# Mutating a minibinder against a bacterial mRNA interferase

A tyrosine in a loop of the target, a bacterial mRNA interferase, was the landmark of this site: several side chains from the first helix of a 91-residue minibinder gathered around it. Every structure and binding outcome below was computed, and none was measured.

Target sequence: MLIPKRGDMYVADLGQGIGSEQANERPVVIIQNNKGNHYADTTIIVPITSQMKAQLPNHVIIHYGILTKYQGCVLTEQIRTISVLRLKKYIGRLSEKDIRRIEKALRISLDMDNKGLK

Starting binder: DKREEAAQELLGEANLMAFFLEEGEVEITMEEIKEYARYLAESLKENEVDLEEYKKEAKKIMGSEDGPKEKFKRFYKVLIKLLKKEIKKEQ

This is the structural model for those sequences.
Amino acid sequence: MLIPKRGDMYVADLGQGIGSEQANERPVVIIQNNKGNHYADTTIIVPITSQMKAQLPNHVIIHYGILTKYQGCVLTEQIRTISVLRLKKYIGRLSEKDIRRIEKALRISLDMDNKGLK
Amino acid sequence: DKREEAAQELLGEANLMAFFLEEGEVEITMEEIKEYARYLAESLKENEVDLEEYKKEAKKIMGSEDGPKEKFKRFYKVLIKLLKKEIKKEQ
Repeated sequence: MLIPKRGDMYVADLGQGIGSEQANERPVVIIQNNKGNHYADTTIIVPITSQMKAQLPNHVIIHYGILTKYQGCVLTEQIRTISVLRLKKYIGRLSEKDIRRIEKALRISLDMDNKGLK
Repeated sequence: DKREEAAQELLGEANLMAFFLEEGEVEITMEEIKEYARYLAESLKENEVDLEEYKKEAKKIMGSEDGPKEKFKRFYKVLIKLLKKEIKKEQ
């Protein structure tokens, strides 16, 4: 069975979606802790889109080239659990810096500070 | 250790670009492929990957009549081949 690692990127088949849900085959980042990834047959992901989205504190811009137009937006509010069977193709890893930016954005999406958005 | 992490980061960049380019979500011009070729050379040098094979293939690719999207596909294939040596495990 495939064992993904936190910070890995995959192309995942997210299935059908409704409305603005990220759907079909899309790049995703693995955000589940590695103990969970080792023992479970599911993992937790956030999707990446090339579409420019509103500048929100829960979105993270990552770059995949030297030119500014080659950037992706990590949508932490679209976090979900998926079966590892949905992971189709290994893409690579994000830097530790980008992983930490995603962690910060997730706290905002999930209101983990108990202060709300203000 | 650090070399493997750096190779996986560069692989991730290349694979994302390939995915979005194939899906038609981004485009690349001839000027941009030239900049990309220089970017790859610097990235491979910093990660101590075999630059000799890259330079040889890059000269062939840039000297061809191919358009920029086809040149990218050829650079991508070269890059993947070189980076597999640096990555311990892929699934």

A script chose the mutations, and each variant was compared with its parent, the best design up to that point.

## E9S, F19V and V26F

In the starting binder, Glu9 rested on target Ser95, Phe19 covered target Val11 and Pro27, and Val26 grazed that tyrosine, Tyr64. Together, the mutations rendered the binder far less potent in the prediction, and no reliable complex emerged. Valine may have been too short to replace the ring at 19, though the other mutations could have contributed.

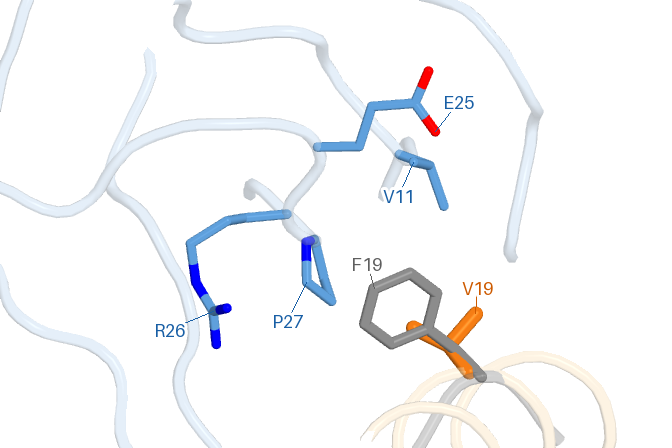
F19V near target Val11, Arg26 and Pro27, with the old side chain gray, the new one orange and target residues blue. Dashes in these pictures mark polar contacts in a single prediction; some don't hold up in repeat predictions, and the text doesn't count them.

## L11S and L16V

Binder Leu11 brushed target Tyr90 and Ile91, while Leu16 sat among target Met9, Pro27, Tyr64 and Ile91. The consequence for predicted binding was a large loss, without a trustworthy pose. Both mutations removed nonpolar bulk, which plausibly left this hydrophobic surface poorly covered.

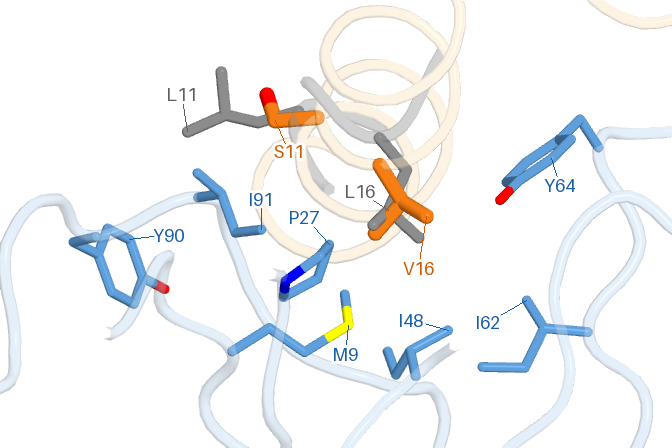
L16V and L11S with target Met9, Pro27, Tyr64, Tyr90 and Ile91.

## L11R and M17E

Here the lightly engaged Leu11 changed along with binder Met17, which lay against target Tyr64 and Tyr70. Predicted affinity fell steeply, and the binder could not be placed with confidence. Charges are costly to pull out of water, so either could have been unwelcome beside these largely nonpolar side chains.

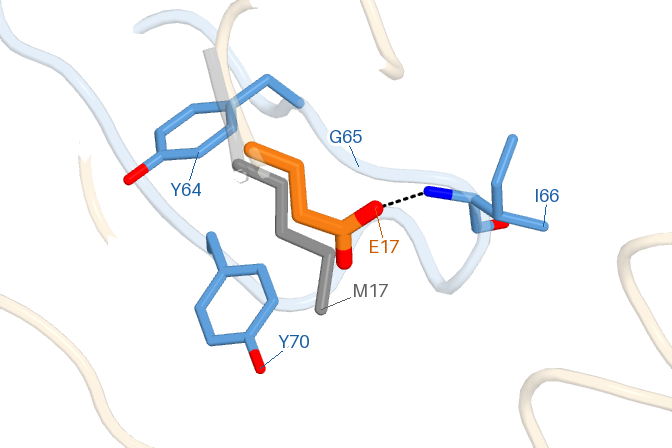
M17E beside target Tyr64, Gly65 and Tyr70.

## F20A and E35L

Binder Phe20 spanned target Pro27, Thr49, Ser50 and Tyr64, and Glu35 in helix 2 just reached target Leu67. Swapping in alanine and leucine left a predicted binder about as good as the parent, which was retained.

Ala20 touched only Tyr64, but Leu35 settled onto Leu67, and binder Leu11 packed against target Ile91 and Gly92. These gains may have offset the missing ring and a lost salt bridge between binder Glu25 and target Arg26.

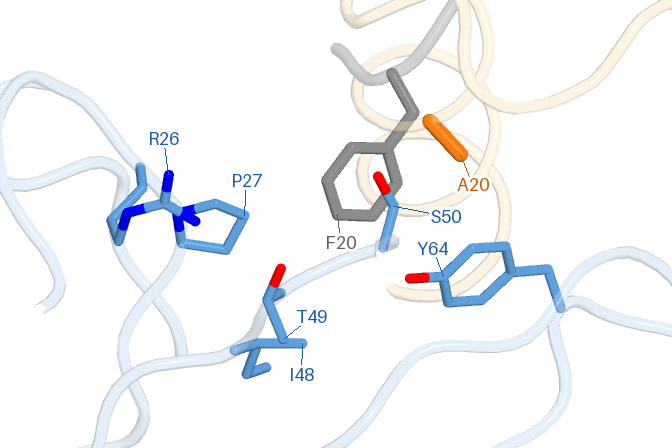
F20A with target Pro27, Thr49, Ser50 and Tyr64.

## E13R and E90M

Binder Glu13 leaned on target Tyr64, whereas Glu90 in helix 4 had no lasting target contact. Per the model, the pair probably enhanced recognition, and this variant became the parent.

Arg13 stayed on Tyr64, Met90 remained off the interface, and binder Phe20 added target Ile48. Arginine's flat, positive end suits an aromatic ring, making it the more tempting explanation, but it was never tested alone.

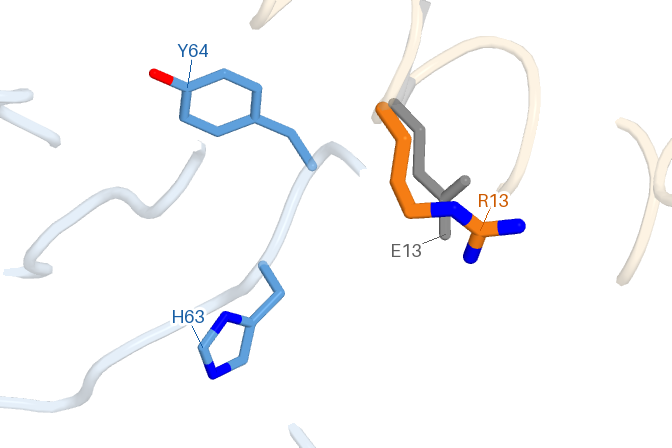
E13R next to target His63 and Tyr64.

## Q8K and F72M

Binder Gln8 hydrogen-bonded to target Tyr90, packed against Tyr90 and Arg93, and shared a backbone hydrogen bond with Arg93. Binder Phe72 made no steady contact. The variant behaved as an improved binder in the prediction, so both mutations were carried forward.

Lys8 gave up Tyr90 but kept the Arg93 contacts, and Met72 had no steady partner. Elsewhere, binder Glu5 formed a salt bridge with Arg93, and binder Arg13 made a backbone hydrogen bond with target Gly65. The benefit may therefore have been indirect.

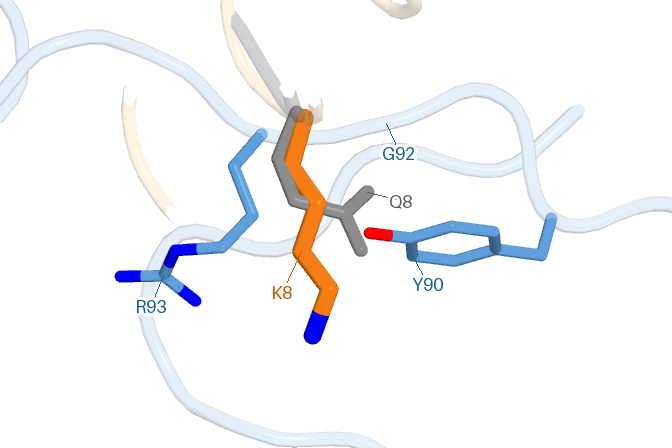
Q8K alongside target Tyr90, Gly92 and Arg93.

## E9I and I28A

Binder Glu9 still rested on target Ser95, and Ile28, in a loop, lay on target Tyr70. The mutations left predicted potency about equal, and neither was kept. Ile9 reached target Arg93 as well as Ser95, while Ala28 lost hold of Tyr70, so a gain and a loss may have cancelled.

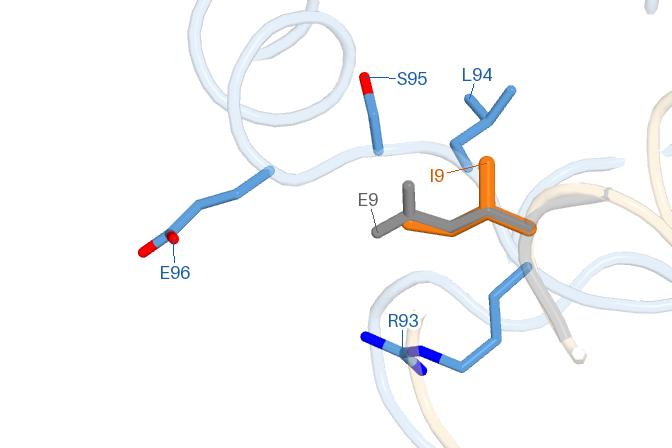
E9I with target Arg93, Leu94 and Ser95.

## L11F, F20L and E35R

In the parent, Leu11 skimmed target Tyr90 and Ile91, Phe20 covered Pro27, Ile48, Thr49, Ser50 and Tyr64, and Glu35 touched Leu67. The computed result was a large loss in complex formation, with no dependable pose. Since alanine had been tolerated at 20 alongside E35L, losing that ring was an incomplete explanation. Extra bulk at 11 or the charge reversal at 35 may have mattered too.

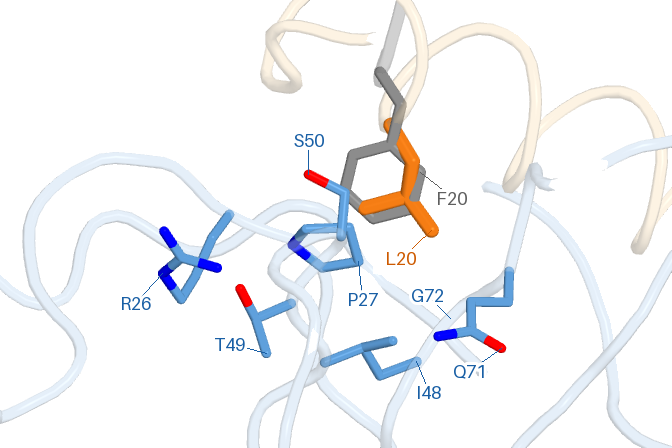
F20L near target Pro27, Ile48, Thr49 and Ser50.

## M17W, E25N and E35V

Binder Met17 contacted target Tyr64, Gly65 and Tyr70, binder Glu25 hydrogen-bonded to target Ser50, and binder Glu35 lay on target Leu67. With these mutations, modelled affinity dropped.

Asn25 kept the hydrogen bond, and Val35 shifted to target Ile66. Trp17 held both tyrosines, but neither it nor binder Arg13 engaged Gly65. The rigid indole perhaps fitted this loop less well than flexible methionine.

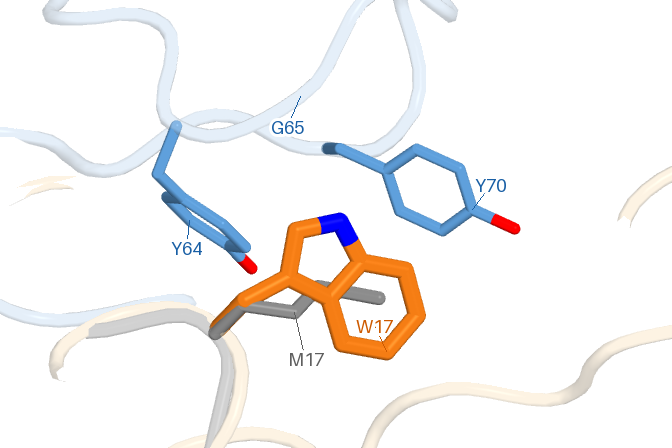
M17W against target Tyr64, Gly65 and Tyr70.

## G12A and N15Q

Binder Gly12 shared a backbone hydrogen bond with target Ile91, while Asn15 packed on that residue and hydrogen-bonded to its backbone. Lengthening both gave a weaker predicted binder.

Ala12 made only glancing contacts, and Gln15 kept its hydrogen bond without the packing. Binder Glu5 and Lys8 also let go of target Arg93. Glycine permits a very close backbone approach, so even a methyl group may have pushed the helix off the strand.

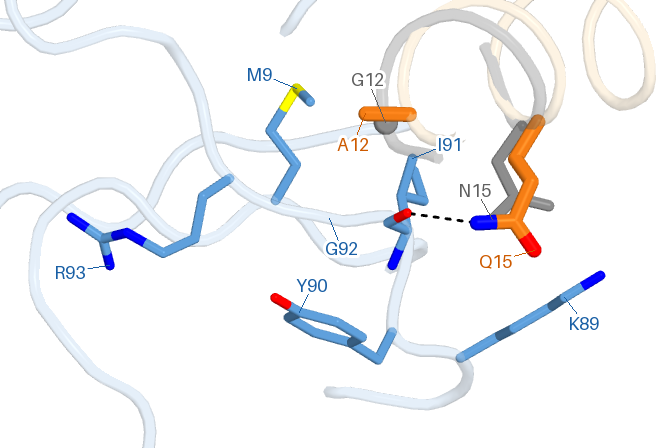
G12A and N15Q beside target Met9, Ile91, Gly92 and Arg93.

## L11N and F19H

Binder Leu11 lightly touched target Tyr90 and Ile91, and Phe19 lay over target Val11, Arg26 and Pro27. According to the model, these mutations probably impaired recognition severely.

Asn11 grazed only Ile91, and His19 kept Val11 and Pro27 but lost Arg26. Binder Glu5 and Lys8 again released target Arg93, and binder Glu9 ended up near the like-charged target Asp98. The more polar side chains may have seated the helix less well.

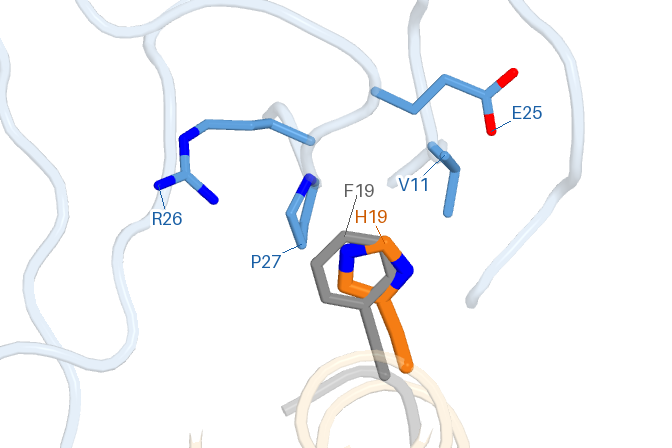
F19H with target Val11, Arg26 and Pro27.

## K2E, E35A and Y76A

Binder Lys2 had no steady partner, Glu35 rested on target Leu67, and Tyr76 packed on target Gly65 while hydrogen-bonding to the Ile66 backbone. This variant came out as a better predicted binder and replaced the parent.

Glu2 and Ala76 made no lasting contact, and Ala35 merely brushed Ile66. Binder Arg13 lost Gly65, but binder Glu27 regained a backbone hydrogen bond to target Lys69, and Glu32 returned to Leu67. Trimming side chains may have let the target loop settle, although the contacts did not clearly explain the gain.

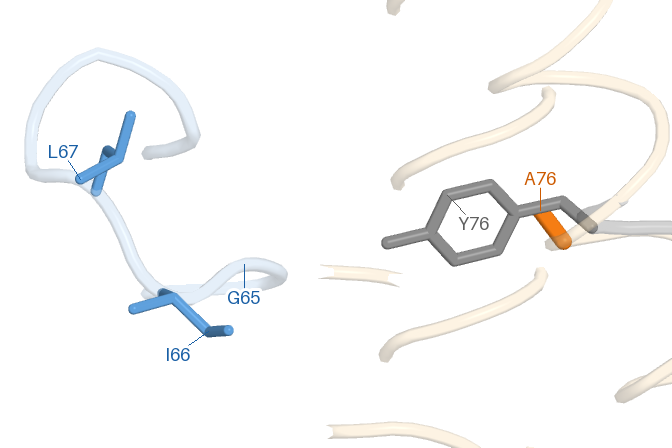
Y76A near target Gly65, Ile66 and Leu67.

## E9W, R13A and E32R

Binder Glu9 touched target Ser95, Arg13 lay on target Tyr64, and Glu32 packed on target Leu67 and formed a salt bridge with Lys69. The mutations made the binder much less potent in the model.

Trp9 reached target Met9, Ile62, His63 and Leu94, and Ala13 still touched Tyr64. Arg32, however, put positive charge beside Lys69, and binder Glu27 lost its hydrogen bond there. Repulsion was a likely contributor, though the bulky tryptophan or shortened residue 13 could also have hurt.

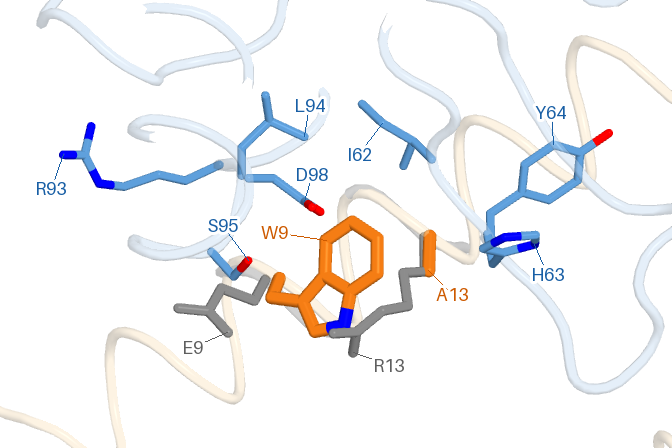
E9W and R13A with target Ile62, His63, Tyr64, Leu94 and Ser95.

## L11A, L16A and F19Y

Binder Leu11 now packed on target Ile91 and Gly92, Leu16 on Met9, Pro27 and Tyr64, and Phe19 on Val11, Arg26 and Pro27. Predicted binding suffered a large loss, and no credible pose remained. The alanines presumably hollowed out the hydrophobic contact, which obscured any effect of the tyrosine's hydroxyl.

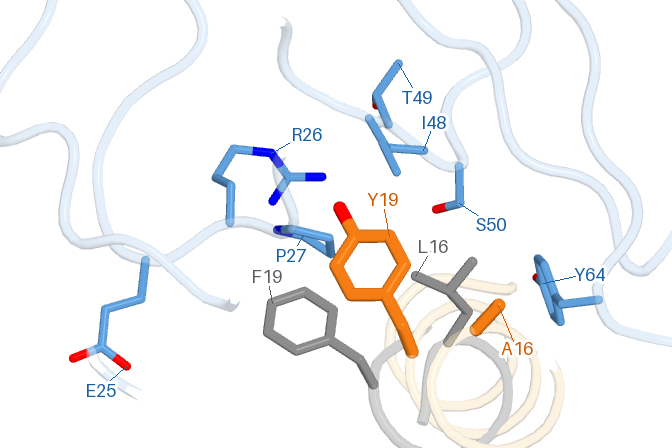
L16A and F19Y, laid onto the earlier design's pose, near target Arg26, Pro27, Ile48 and Tyr64.

## E9I, E27D and L79A

Binder Glu9 sat on target Ser95, Glu27 made its backbone hydrogen bond to target Lys69, and Leu79 had no steady contact. With these mutations, predicted affinity climbed, and all were carried forward.

Ile9 and Asp27 kept the same partners and Ala79 gained none, so the contacts offered no explanation. E9I had earlier been neutral alongside I28A and could not be given the credit alone.

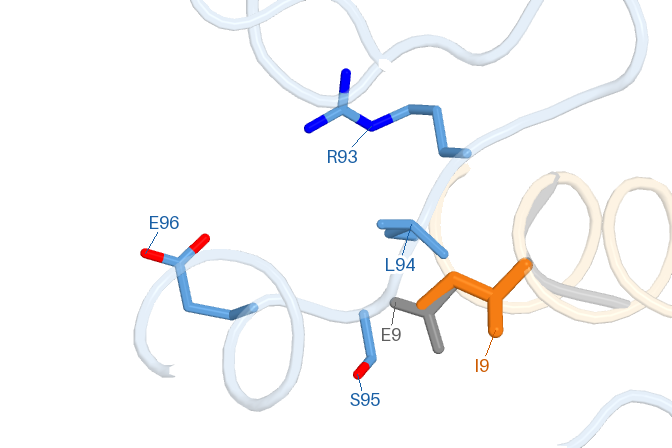
E9I next to target Arg93, Ser95 and Glu96.

## L11F, L16V and I28M

Binder Leu11 lay on target Ile91 and Gly92, Leu16 on Met9, Pro27 and Tyr64, and Ile28 just reached Lys69 and Tyr70. Swapping in the new residues weakened predicted binding.

Phe11 traded Gly92 for Tyr90, and Met28 packed on Tyr70. Val16 no longer reached Pro27, and binder Glu23 lost a hydrogen bond to target Ser50. Valine, shorter and less helix-friendly than leucine, may have underfilled the site.

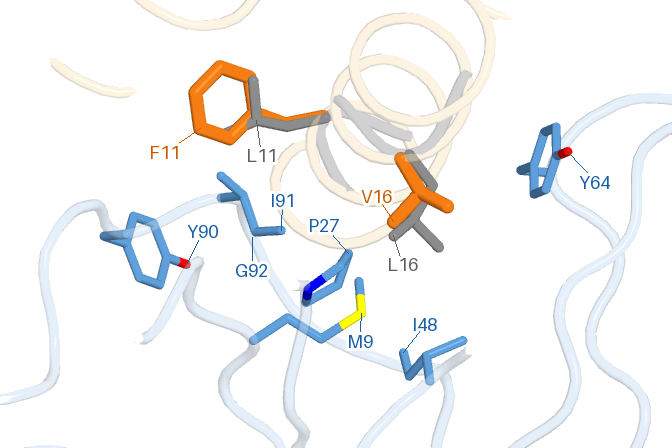
L16V and L11F with target Met9, Pro27, Tyr64, Tyr90 and Ile91.

## The overall best design

The best design carried K2E, Q8K, E9I, E13R, E27D, E35A, F72M, Y76A, L79A and E90M. It was predicted to bind far better than the start, with a confidently modelled interface.

Final binder: DEREEAAKILLGRANLMAFFLEEGEVDITMEEIKAYARYLAESLKENEVDLEEYKKEAKKIMGSEDGPKEKMKRFAKVAIKLLKKEIKKMQ

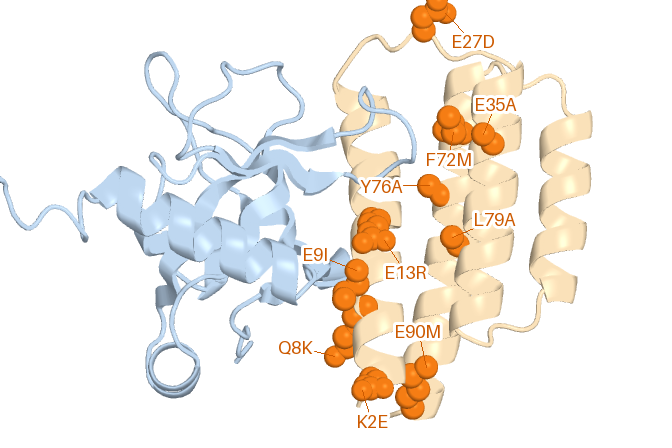
The final complex, with the target pale blue, the binder pale orange and side chains that differ from the start as orange spheres.

## What this target wants

The predictions favored a hydrophobic face on binder helix 1: Leu11 against target Ile91, Leu16 among Met9, Pro27 and Tyr64, Met17 against Tyr64 and Tyr70, and Phe19 over Val11 and Pro27. Every variant altering these positions fared worse, though always with other mutations present. Binder Phe20 made broad contact but was dispensable in one combination.

They also favored Gly12 and Asn15 close against target Ile91, and a long, positive Arg13 on Tyr64. Around the edges, acidic binder residues met target charges: Glu5 with Arg93, Glu23 with Arg26 and Glu32 with Lys69. Binder positions 35 and 76 needed no more than alanine.

The changes to avoid, by these predictions, were shrinking Leu16, making the hydrophobic face polar or charged, adding bulk at 12 and 15, and placing positive charge at 32 opposite target Lys69.